Scientist: The target is cytochrome c biogenesis protein CcdA, or possibly one domain of it: MSQDFVLILVTASQKSEAEQIGQALVEEKLAACCNIVENISSIFHWKGKICREQECLLLIKSTRGNIDDIITRVKKLHSYEVPEIIALPIIAGSDDYLEWVKNEVC

The starting binder is a nanobody: QVQLVESGGGLVQPGRSLRLSCAASGYDLDTGRTAWYRQAPGKQRELVASIDARGATNYADSVKGRFTISRDNGKNTVYLQMNSLKPEDTAVYYCNVEYYNYWGQGTQVTVSS

Computed backbone of the complex, before any changes:
């Protein structure tokens, strides 16, 4: 039951990219909702150096069965060669919200 | 201690090209997003183009297809190649490092016949 719901985290370079990704996922019923958190601070290694950027974080609500399609779709839209796309289980939530999520996706 | 020095501005006729350079010292430009902004008299500063640490680029709609941002990591320099220049491109162009909000002093570009 709650094992069937997932929160997918995607980091995008900027708001316009995050909006493009979120719009596509919701339009194609791969996600019920995509929240966009702007102005996150990212610290990471890239090609042997520590990098720092301001990025955007997508919080994507969907079901376990859509994970692979979401990964595929995000990779097609994302400007990064290796984008951050990770899924976490939603272990619990309000029943009416989770039912809404189930009904709004494929 | 961090310095961003823009160069390559000037007076050119419409339809011509210029290449702006932003050379950095005290900071490695390949470790974060560098952007070109411009400000015309009486207008607010606007984003023109950016390039991030991973090499992803973004452009304002008004310059897409005409301007290209690039980076030479060996010279620690970011470039803005500006083709098919229009009078509307007239502005002071600024180099910016986003994460720390570093700015150069700007270079004037004037497109006039």

Where do they meet?

Colleague: Mostly along the target's strands between Ser41 and Glu55, with Ser13, Gln14 and Tyr80 in nearby loops. The binder's CDR1 lies by target Lys49 and Cys51, its CDR2 reaches Phe44, Trp46 and Tyr80, and its CDR3 rests against Ser41 and Arg52 through Gln54. Numbering is sequential along each chain, not an antibody scheme. All structures and binding outcomes here are computer predictions, not measurements.

Scientist: The first step is p.Thr57Ile/p.Tyr99Trp. Is predicted binding up, down or flat?

Colleague: Up, so this becomes the current lead. In CDR3, Trp99 keeps the tyrosine's contacts with target Ser41, Arg52 and Glu53 and adds Gln54. Binder Arg33 and Asp52 also gain hydrogen bonds to target Ser13. Position 57 in CDR2 has no stable contact either way, so the larger ring is the likelier cause, though this step cannot separate them.

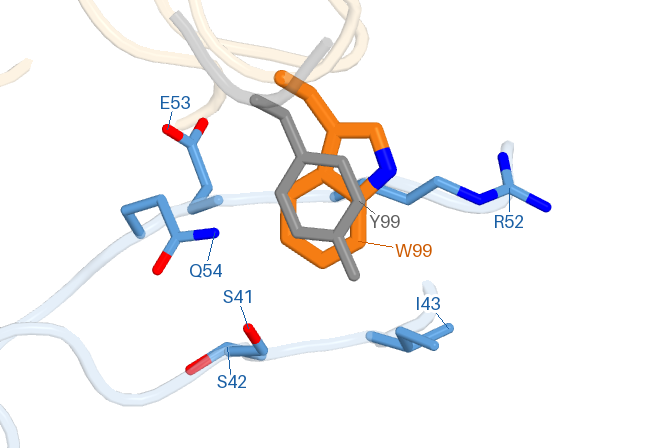
The p.Tyr99Trp site near target Ser41 and Arg52 to Gln54, with the old side chain gray, the new one orange and target residues blue. Dashes in these pictures mark polar contacts in a single prediction; the discussion ignores those that don't recur across predictions.

Scientist: Is the binder improved by p.Thr31Asn/p.Asp52Phe?

Colleague: It appears not; predicted binding worsens sharply. Asn31 in CDR1 keeps the backbone hydrogen bond to target Arg52 but leaves Lys49 and Cys51. Phe52 in CDR2 cannot form the aspartate's hydrogen bonds to target Ser13 and Tyr80, and binder Arg33 loses its grip on Ser13 too. Either mutation could be responsible.

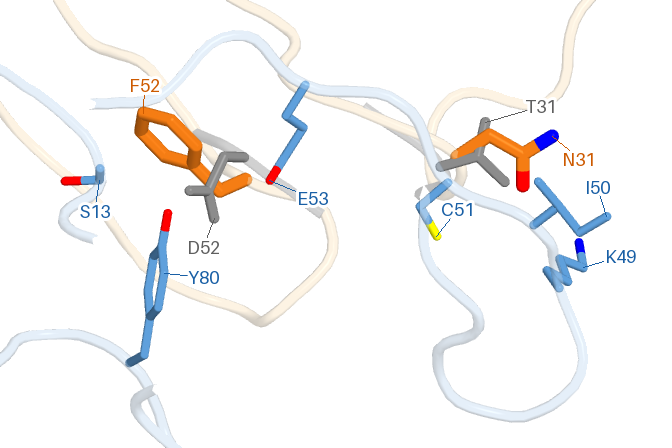
The p.Thr31Asn/p.Asp52Phe sites with target Ser13, Lys49, Cys51, Glu53 and Tyr80.

Scientist: Where does p.Thr31Arg/p.Arg54Ser stand against the current lead?

Colleague: Far behind in predicted binding. The variant has no reliable placement, so its contacts are unknown. Arg31 would bring positive charge toward target Lys49, while serine is too short to replace binder Arg54, which lies against target Phe44, Trp46 and Tyr80 and forms a salt bridge with Glu55. Both may hurt.

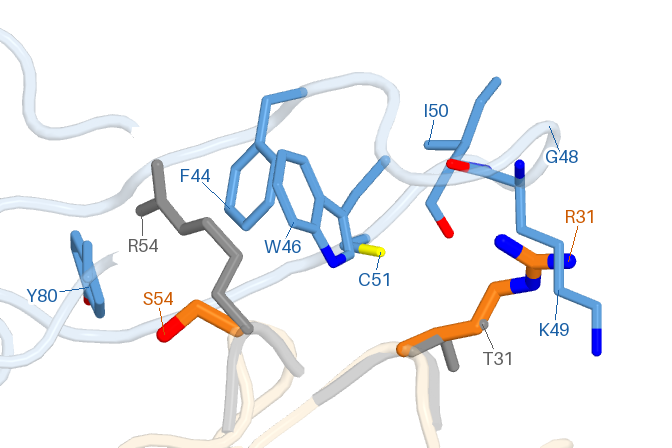
The p.Thr31Arg/p.Arg54Ser variant laid onto the earlier design's pose, with target Phe44, Trp46, Lys49, Cys51 and Tyr80.

Scientist: Is binding preserved with p.Trp99Asn?

Colleague: No, it's predicted to fall. Asn99 touches target Arg52 and hydrogen-bonds to its backbone, but gives up Ser41, Glu53 and Gln54. A small polar group apparently cannot make up for the surface the ring covers.

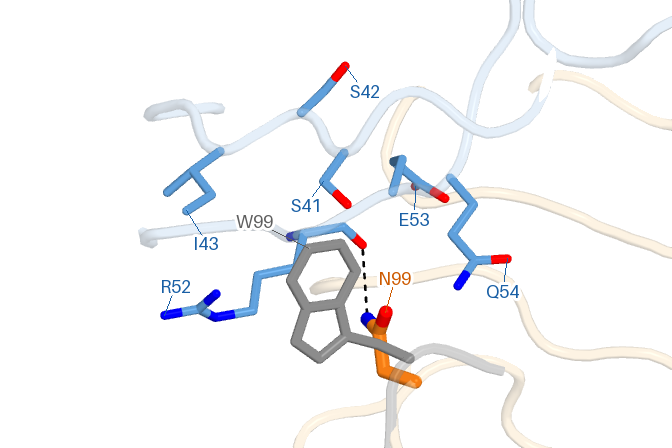
The p.Trp99Asn site with target Ser41 and Arg52 to Gln54.

Scientist: And p.Trp99Glu: up, down or flat?

Colleague: Down, in the prediction. Of the tryptophan's target partners, Glu99 retains only Arg52, and forms no salt bridge despite their opposite charges. Binder Arg33 also loses a backbone hydrogen bond to target Glu53. Again, lost coverage seems to matter.

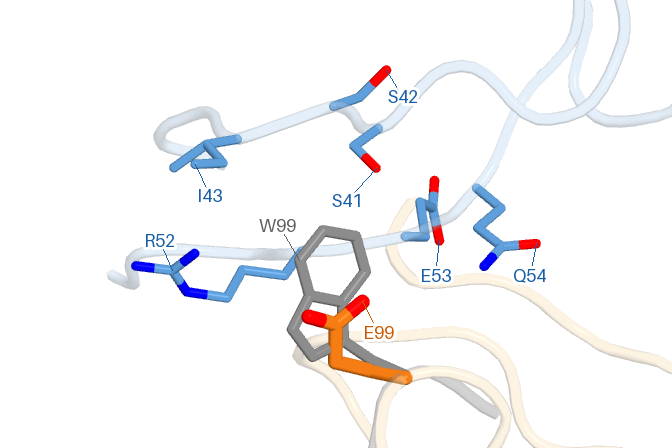
The p.Trp99Glu site with target Ser41 and Arg52 to Gln54.

Scientist: Does p.Arg54Tyr improve the binder?

Colleague: It appears not; modelled binding worsens. Tyr54 still sits against the target's aromatic Phe44, Trp46 and Tyr80, but the salt bridge to Glu55 disappears, as do the bonds from binder Arg33 and Asp52 to the target's Ser13 side chain. Arginine probably suits this spot by combining a flat surface for the rings with a charge for the acid.

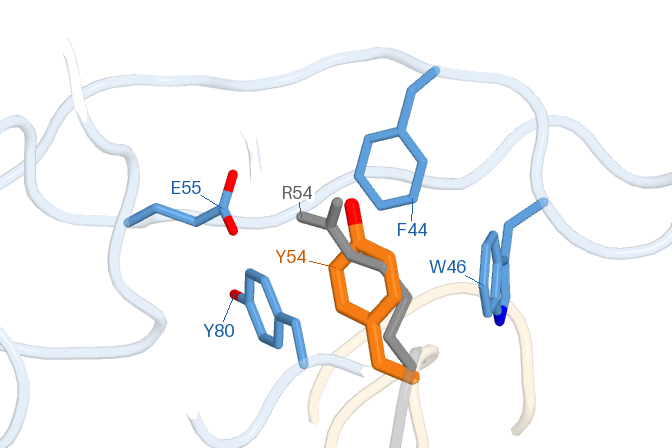
The p.Arg54Tyr site with target Phe44, Trp46, Glu55 and Tyr80.

Scientist: Where does p.Ala53Ser stand?

Colleague: Ahead in predicted binding, and it becomes the current lead, keeping Ile57 and Trp99. In CDR2, Ser53 preserves the alanine's contact with target Cys51 and its backbone hydrogen bond to Glu53, then adds a side-chain bond to that glutamate. The hydroxyl seems to supply a polar partner with little extra bulk, even though binder Asp52 now lies near the like-charged target Glu55.

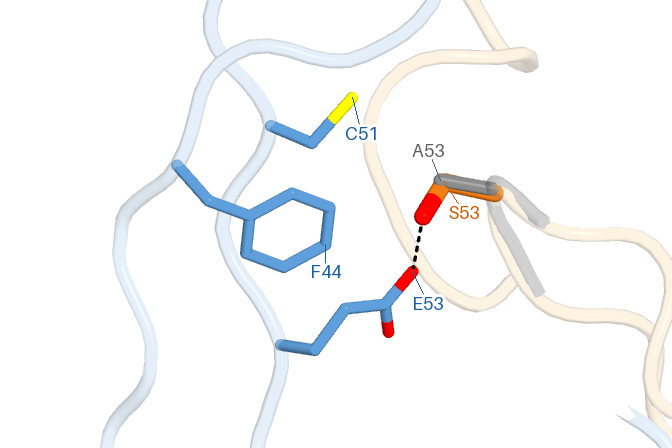
The p.Ala53Ser site with target Phe44, Cys51 and Glu53.

Scientist: Does binding hold up with p.Thr31Tyr?

Colleague: No, it's predicted to drop steeply. Tyr31 keeps the backbone bond to target Arg52 and still touches Lys49, but loses Cys51. The ring may fit poorly where the compact threonine sits, though that visible change hardly explains so large a drop.

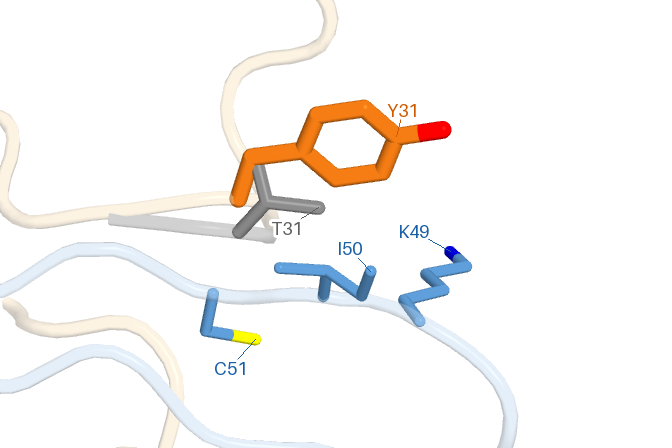
The p.Thr31Tyr site with target Lys49, Ile50 and Cys51.

Scientist: Up, down or flat for p.Arg33Tyr?

Colleague: Far down, as modelled. Arg33 in CDR1 hydrogen-bonds to the target's Ser13 and Gln54 backbones, to the Ser13 side chain and, through its own backbone, to Glu53. Tyr33 trades all that for a bond to target Gln14, and binder Asp52 lets go of Ser13. A rigid ring with a hydroxyl evidently cannot imitate arginine's spread of donors.

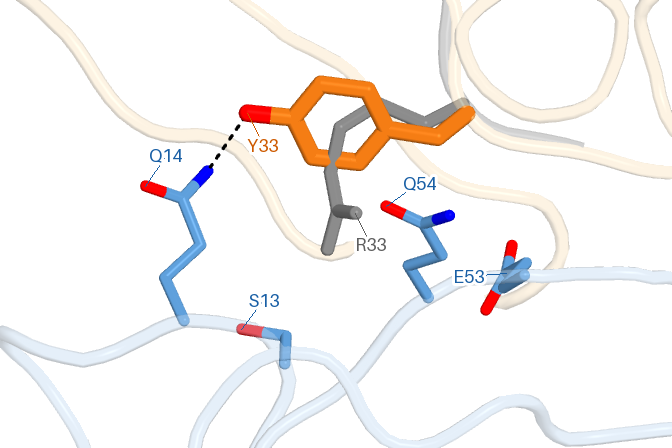
The p.Arg33Tyr site with target Ser13, Gln14, Glu53 and Gln54.

Scientist: Is p.Gly32Ala/p.Arg33Leu an improvement?

Colleague: It appears not; predicted binding weakens. Ala32, like the glycine, only grazes target Arg52 and Glu53. Leu33 keeps the backbone bond to Glu53, but its hydrocarbon side chain cannot bond to target Ser13 or Gln54. That points toward the lost arginine, without clearing the alanine.

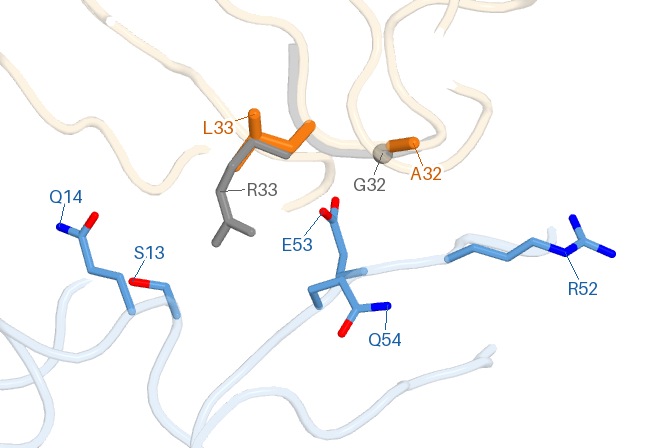
The p.Gly32Ala/p.Arg33Leu sites with target Ser13 and Arg52 to Gln54.

Scientist: How does p.Thr31Asp compare with the current lead?

Colleague: It is predicted to fall behind. An acid might seem a good match for target Lys49, but Asp31 makes no salt bridge and loses contact with both Lys49 and Cys51. Only the backbone bond to target Arg52 remains. Threonine's shape probably serves better here than added charge.

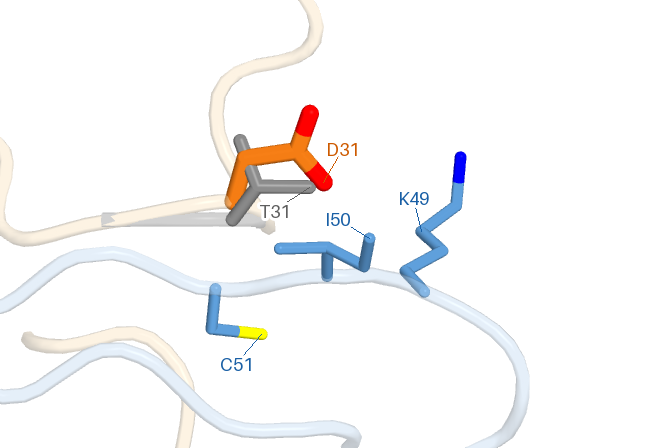
The p.Thr31Asp site with target Lys49, Ile50 and Cys51.

Scientist: Is binding preserved with p.Trp99Tyr?

Colleague: No, the prediction has it reduced. In the current lead, Trp99 also reaches target Ile43. Tyrosine misses that residue while keeping Ser41 and Arg52 through Gln54, and binder Arg33 and Asp52 lose their bonds to the target's Ser13 side chain. This restores the starting residue with Ile57 still present, which supports the tryptophan's contribution in the first step.

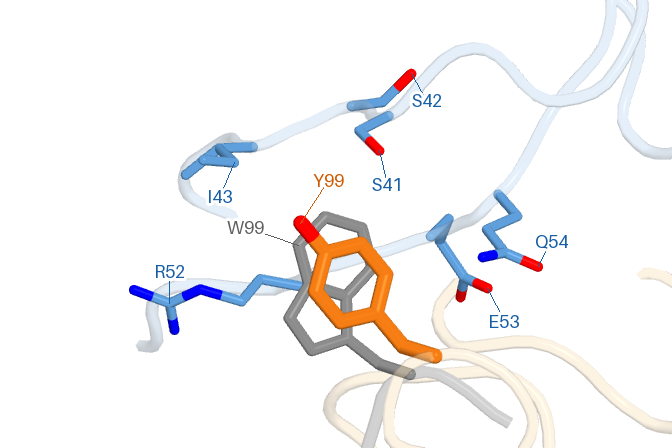
The p.Trp99Tyr site with target Ser41, Ile43 and Arg52 to Gln54.

Scientist: Which way does p.Ser53Phe move binding?

Colleague: Sharply down, by prediction. Phe53 gains contact with target Phe44 and Trp46 but gives up the hydroxyl's bond to Glu53. Binder Arg33 and Asp52 also lose hydrogen bonds to target Ser13. The bulky ring may nudge the loops out of position, so touching more of the target need not help.

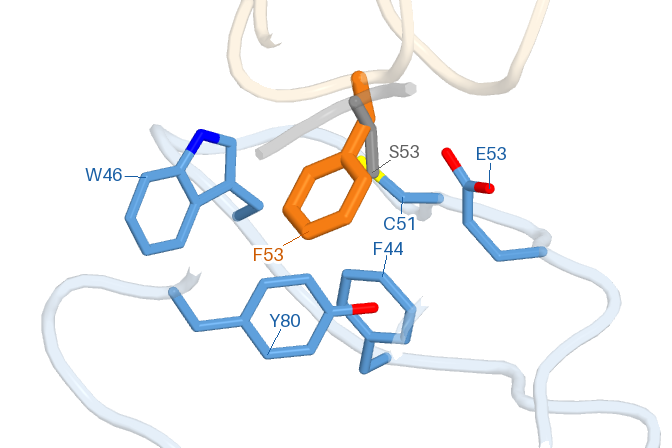
The p.Ser53Phe site with target Phe44, Trp46, Cys51 and Glu53.

Scientist: Does p.Ser53Leu/p.Ala56Gly make a better binder?

Colleague: It appears not; predicted binding is much worse. Leu53 reaches target Phe44 and gains a backbone bond to Trp46, but the side-chain bond to Glu53 goes, and bonds to Ser13 are lost again. Gly56 in CDR2 lacks the methyl that rests against target Tyr80. Bulk at 53 fits the previous result, but the glycine may contribute.

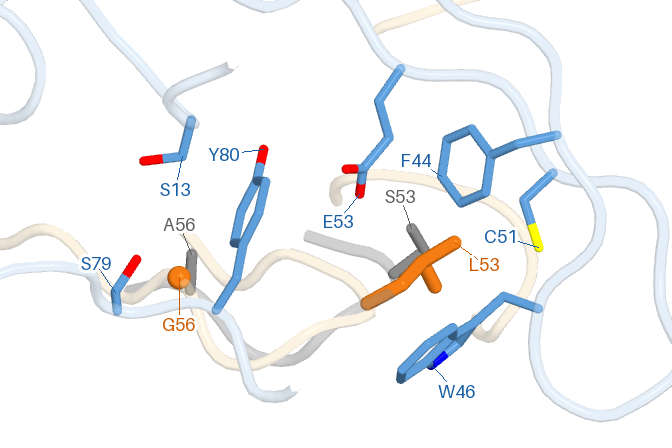
The p.Ser53Leu/p.Ala56Gly sites with target Phe44, Trp46, Glu53, Ser79 and Tyr80.

Scientist: Where does p.Trp99Asp stand?

Colleague: Far behind the current lead in modelled binding. Asp99 forms a salt bridge with target Arg52 but abandons Ser41, Ile43, Glu53 and Gln54. An exposed charge pair apparently cannot replace broad ring contact.

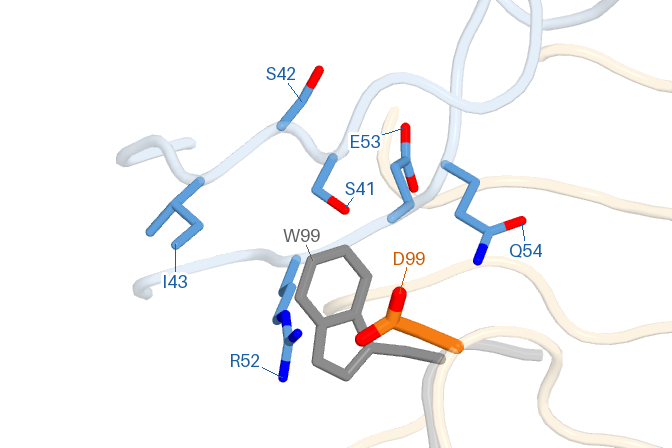
The p.Trp99Asp site with target Ser41, Ile43 and Arg52 to Gln54.

Scientist: Is binding maintained with p.Arg33Glu/p.Ile57Gln?

Colleague: No, it's predicted to be greatly reduced. Glu33 loses the arginine's bonds to target Ser13 and Gln54 and puts negative charge beside target Glu53. Ile57 only brushes target Gln14, and Gln57 makes no lasting contact. The charge reversal is the likelier cause, though it isn't isolated.

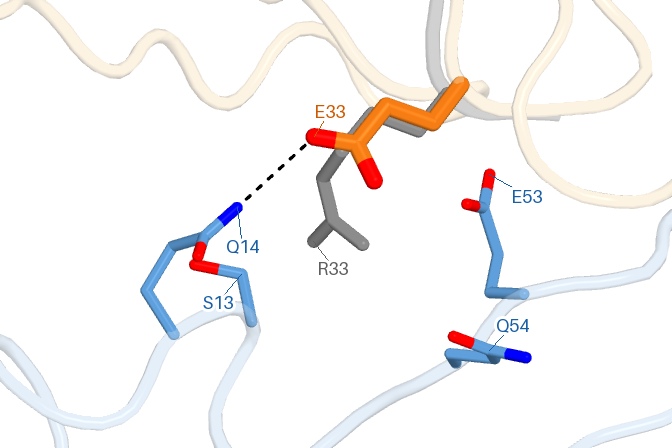
The p.Arg33Glu site with target Ser13, Gln14, Glu53 and Gln54.

Scientist: Is p.Asp52Lys/p.Arg54Ser up, down or flat?

Colleague: Far down in the prediction, with no trustworthy binding arrangement to inspect. The pair removes both the aspartate that bonds to target Ser13 and Tyr80 and the arginine that spans the target's aromatic patch and Glu55. Their shares of the loss are unknown.

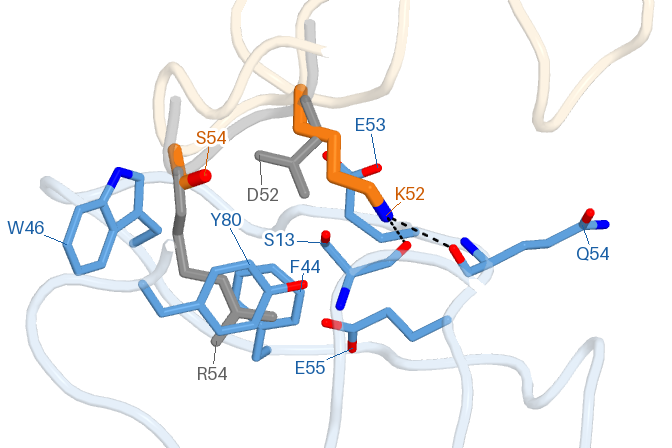
The p.Asp52Lys/p.Arg54Ser sites with target Ser13, Phe44, Trp46, Glu55 and Tyr80.

Scientist: Is the binder improved by p.Thr31Ile/p.Arg54Tyr?

Colleague: It appears not; computed binding worsens greatly. Ile31 keeps all the threonine's target partners, while Tyr54 again lacks the salt bridge to target Glu55, and bonds to Ser13 are lost. Tyr54 alone costs less on the earlier lead, so isoleucine may add a penalty, but its contacts don't show why.

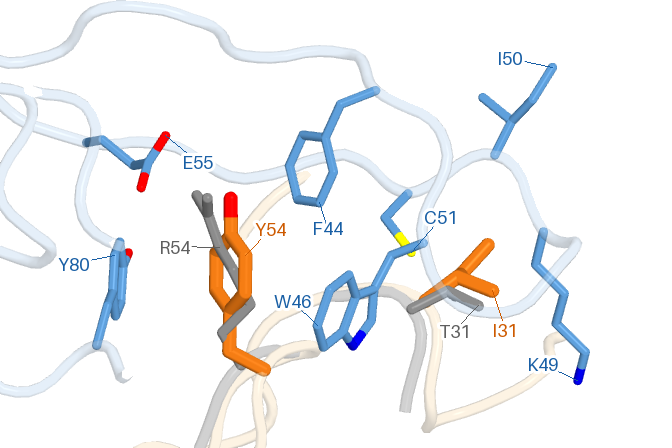
The p.Thr31Ile/p.Arg54Tyr sites with target Phe44, Trp46, Lys49, Cys51, Glu55 and Tyr80.

Scientist: And where does p.Asp52Lys stand by itself?

Colleague: Far behind in predicted binding. Lysine removes the like-charge pairing with target Glu53 and Glu55, and bonds to the target's Ser13 and Gln54 backbones. However, the bond to target Tyr80 goes, and binder Arg33 loses its bonds to Ser13 and Glu53. Lysine may compete with that arginine, whereas aspartate may help position it.

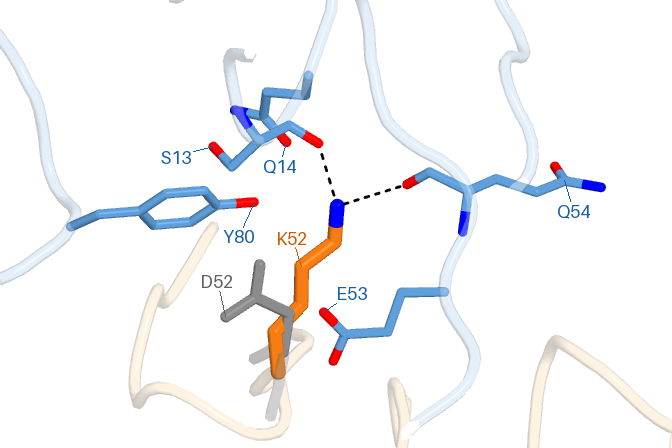
The p.Asp52Lys site with target Ser13, Glu53, Gln54 and Tyr80.

Scientist: Which design comes out best overall?

Colleague: The one carrying p.Ala53Ser/p.Thr57Ile/p.Tyr99Trp: QVQLVESGGGLVQPGRSLRLSCAASGYDLDTGRTAWYRQAPGKQRELVASIDSRGAINYADSVKGRFTISRDNGKNTVYLQMNSLKPEDTAVYYCNVEWYNYWGQGTQVTVSS

It is predicted to bind better than the starting design, with moderate confidence in the modelled interface.

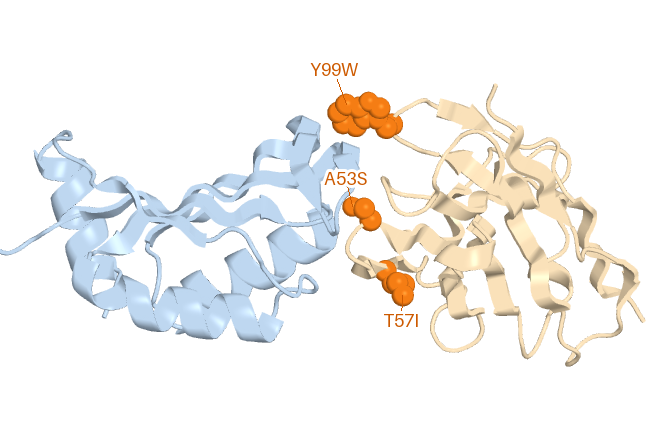
The final complex, with the target pale blue, the binder pale orange and side chains that differ from the start as orange spheres.

Scientist: So what does this target want from a binder?

Colleague: The predictions favor a broad aromatic at binder position 99, with tryptophan the best tried, covering target Ser41, Ile43 and Arg52 through Gln54. They favor a small hydroxyl at 53 for target Glu53, and threonine at 31 against target Lys49 and Cys51. Binder Arg33 and Asp52 appear to work together around target Ser13, while binder Arg54 serves both the aromatic patch and Glu55. Binder Asp28 and Asp30 form salt bridges with target Lys49, but their importance is untested, and Ile57 has no demonstrated role.

The predictions argue against shrinking 99, putting bulky hydrophobic groups at 53, or replacing Thr31, Arg33, Asp52 or Arg54 with the alternatives tried. Above all, they disfavor gaining a contact or a better-looking charge match at the expense of the surrounding hydrogen bonds.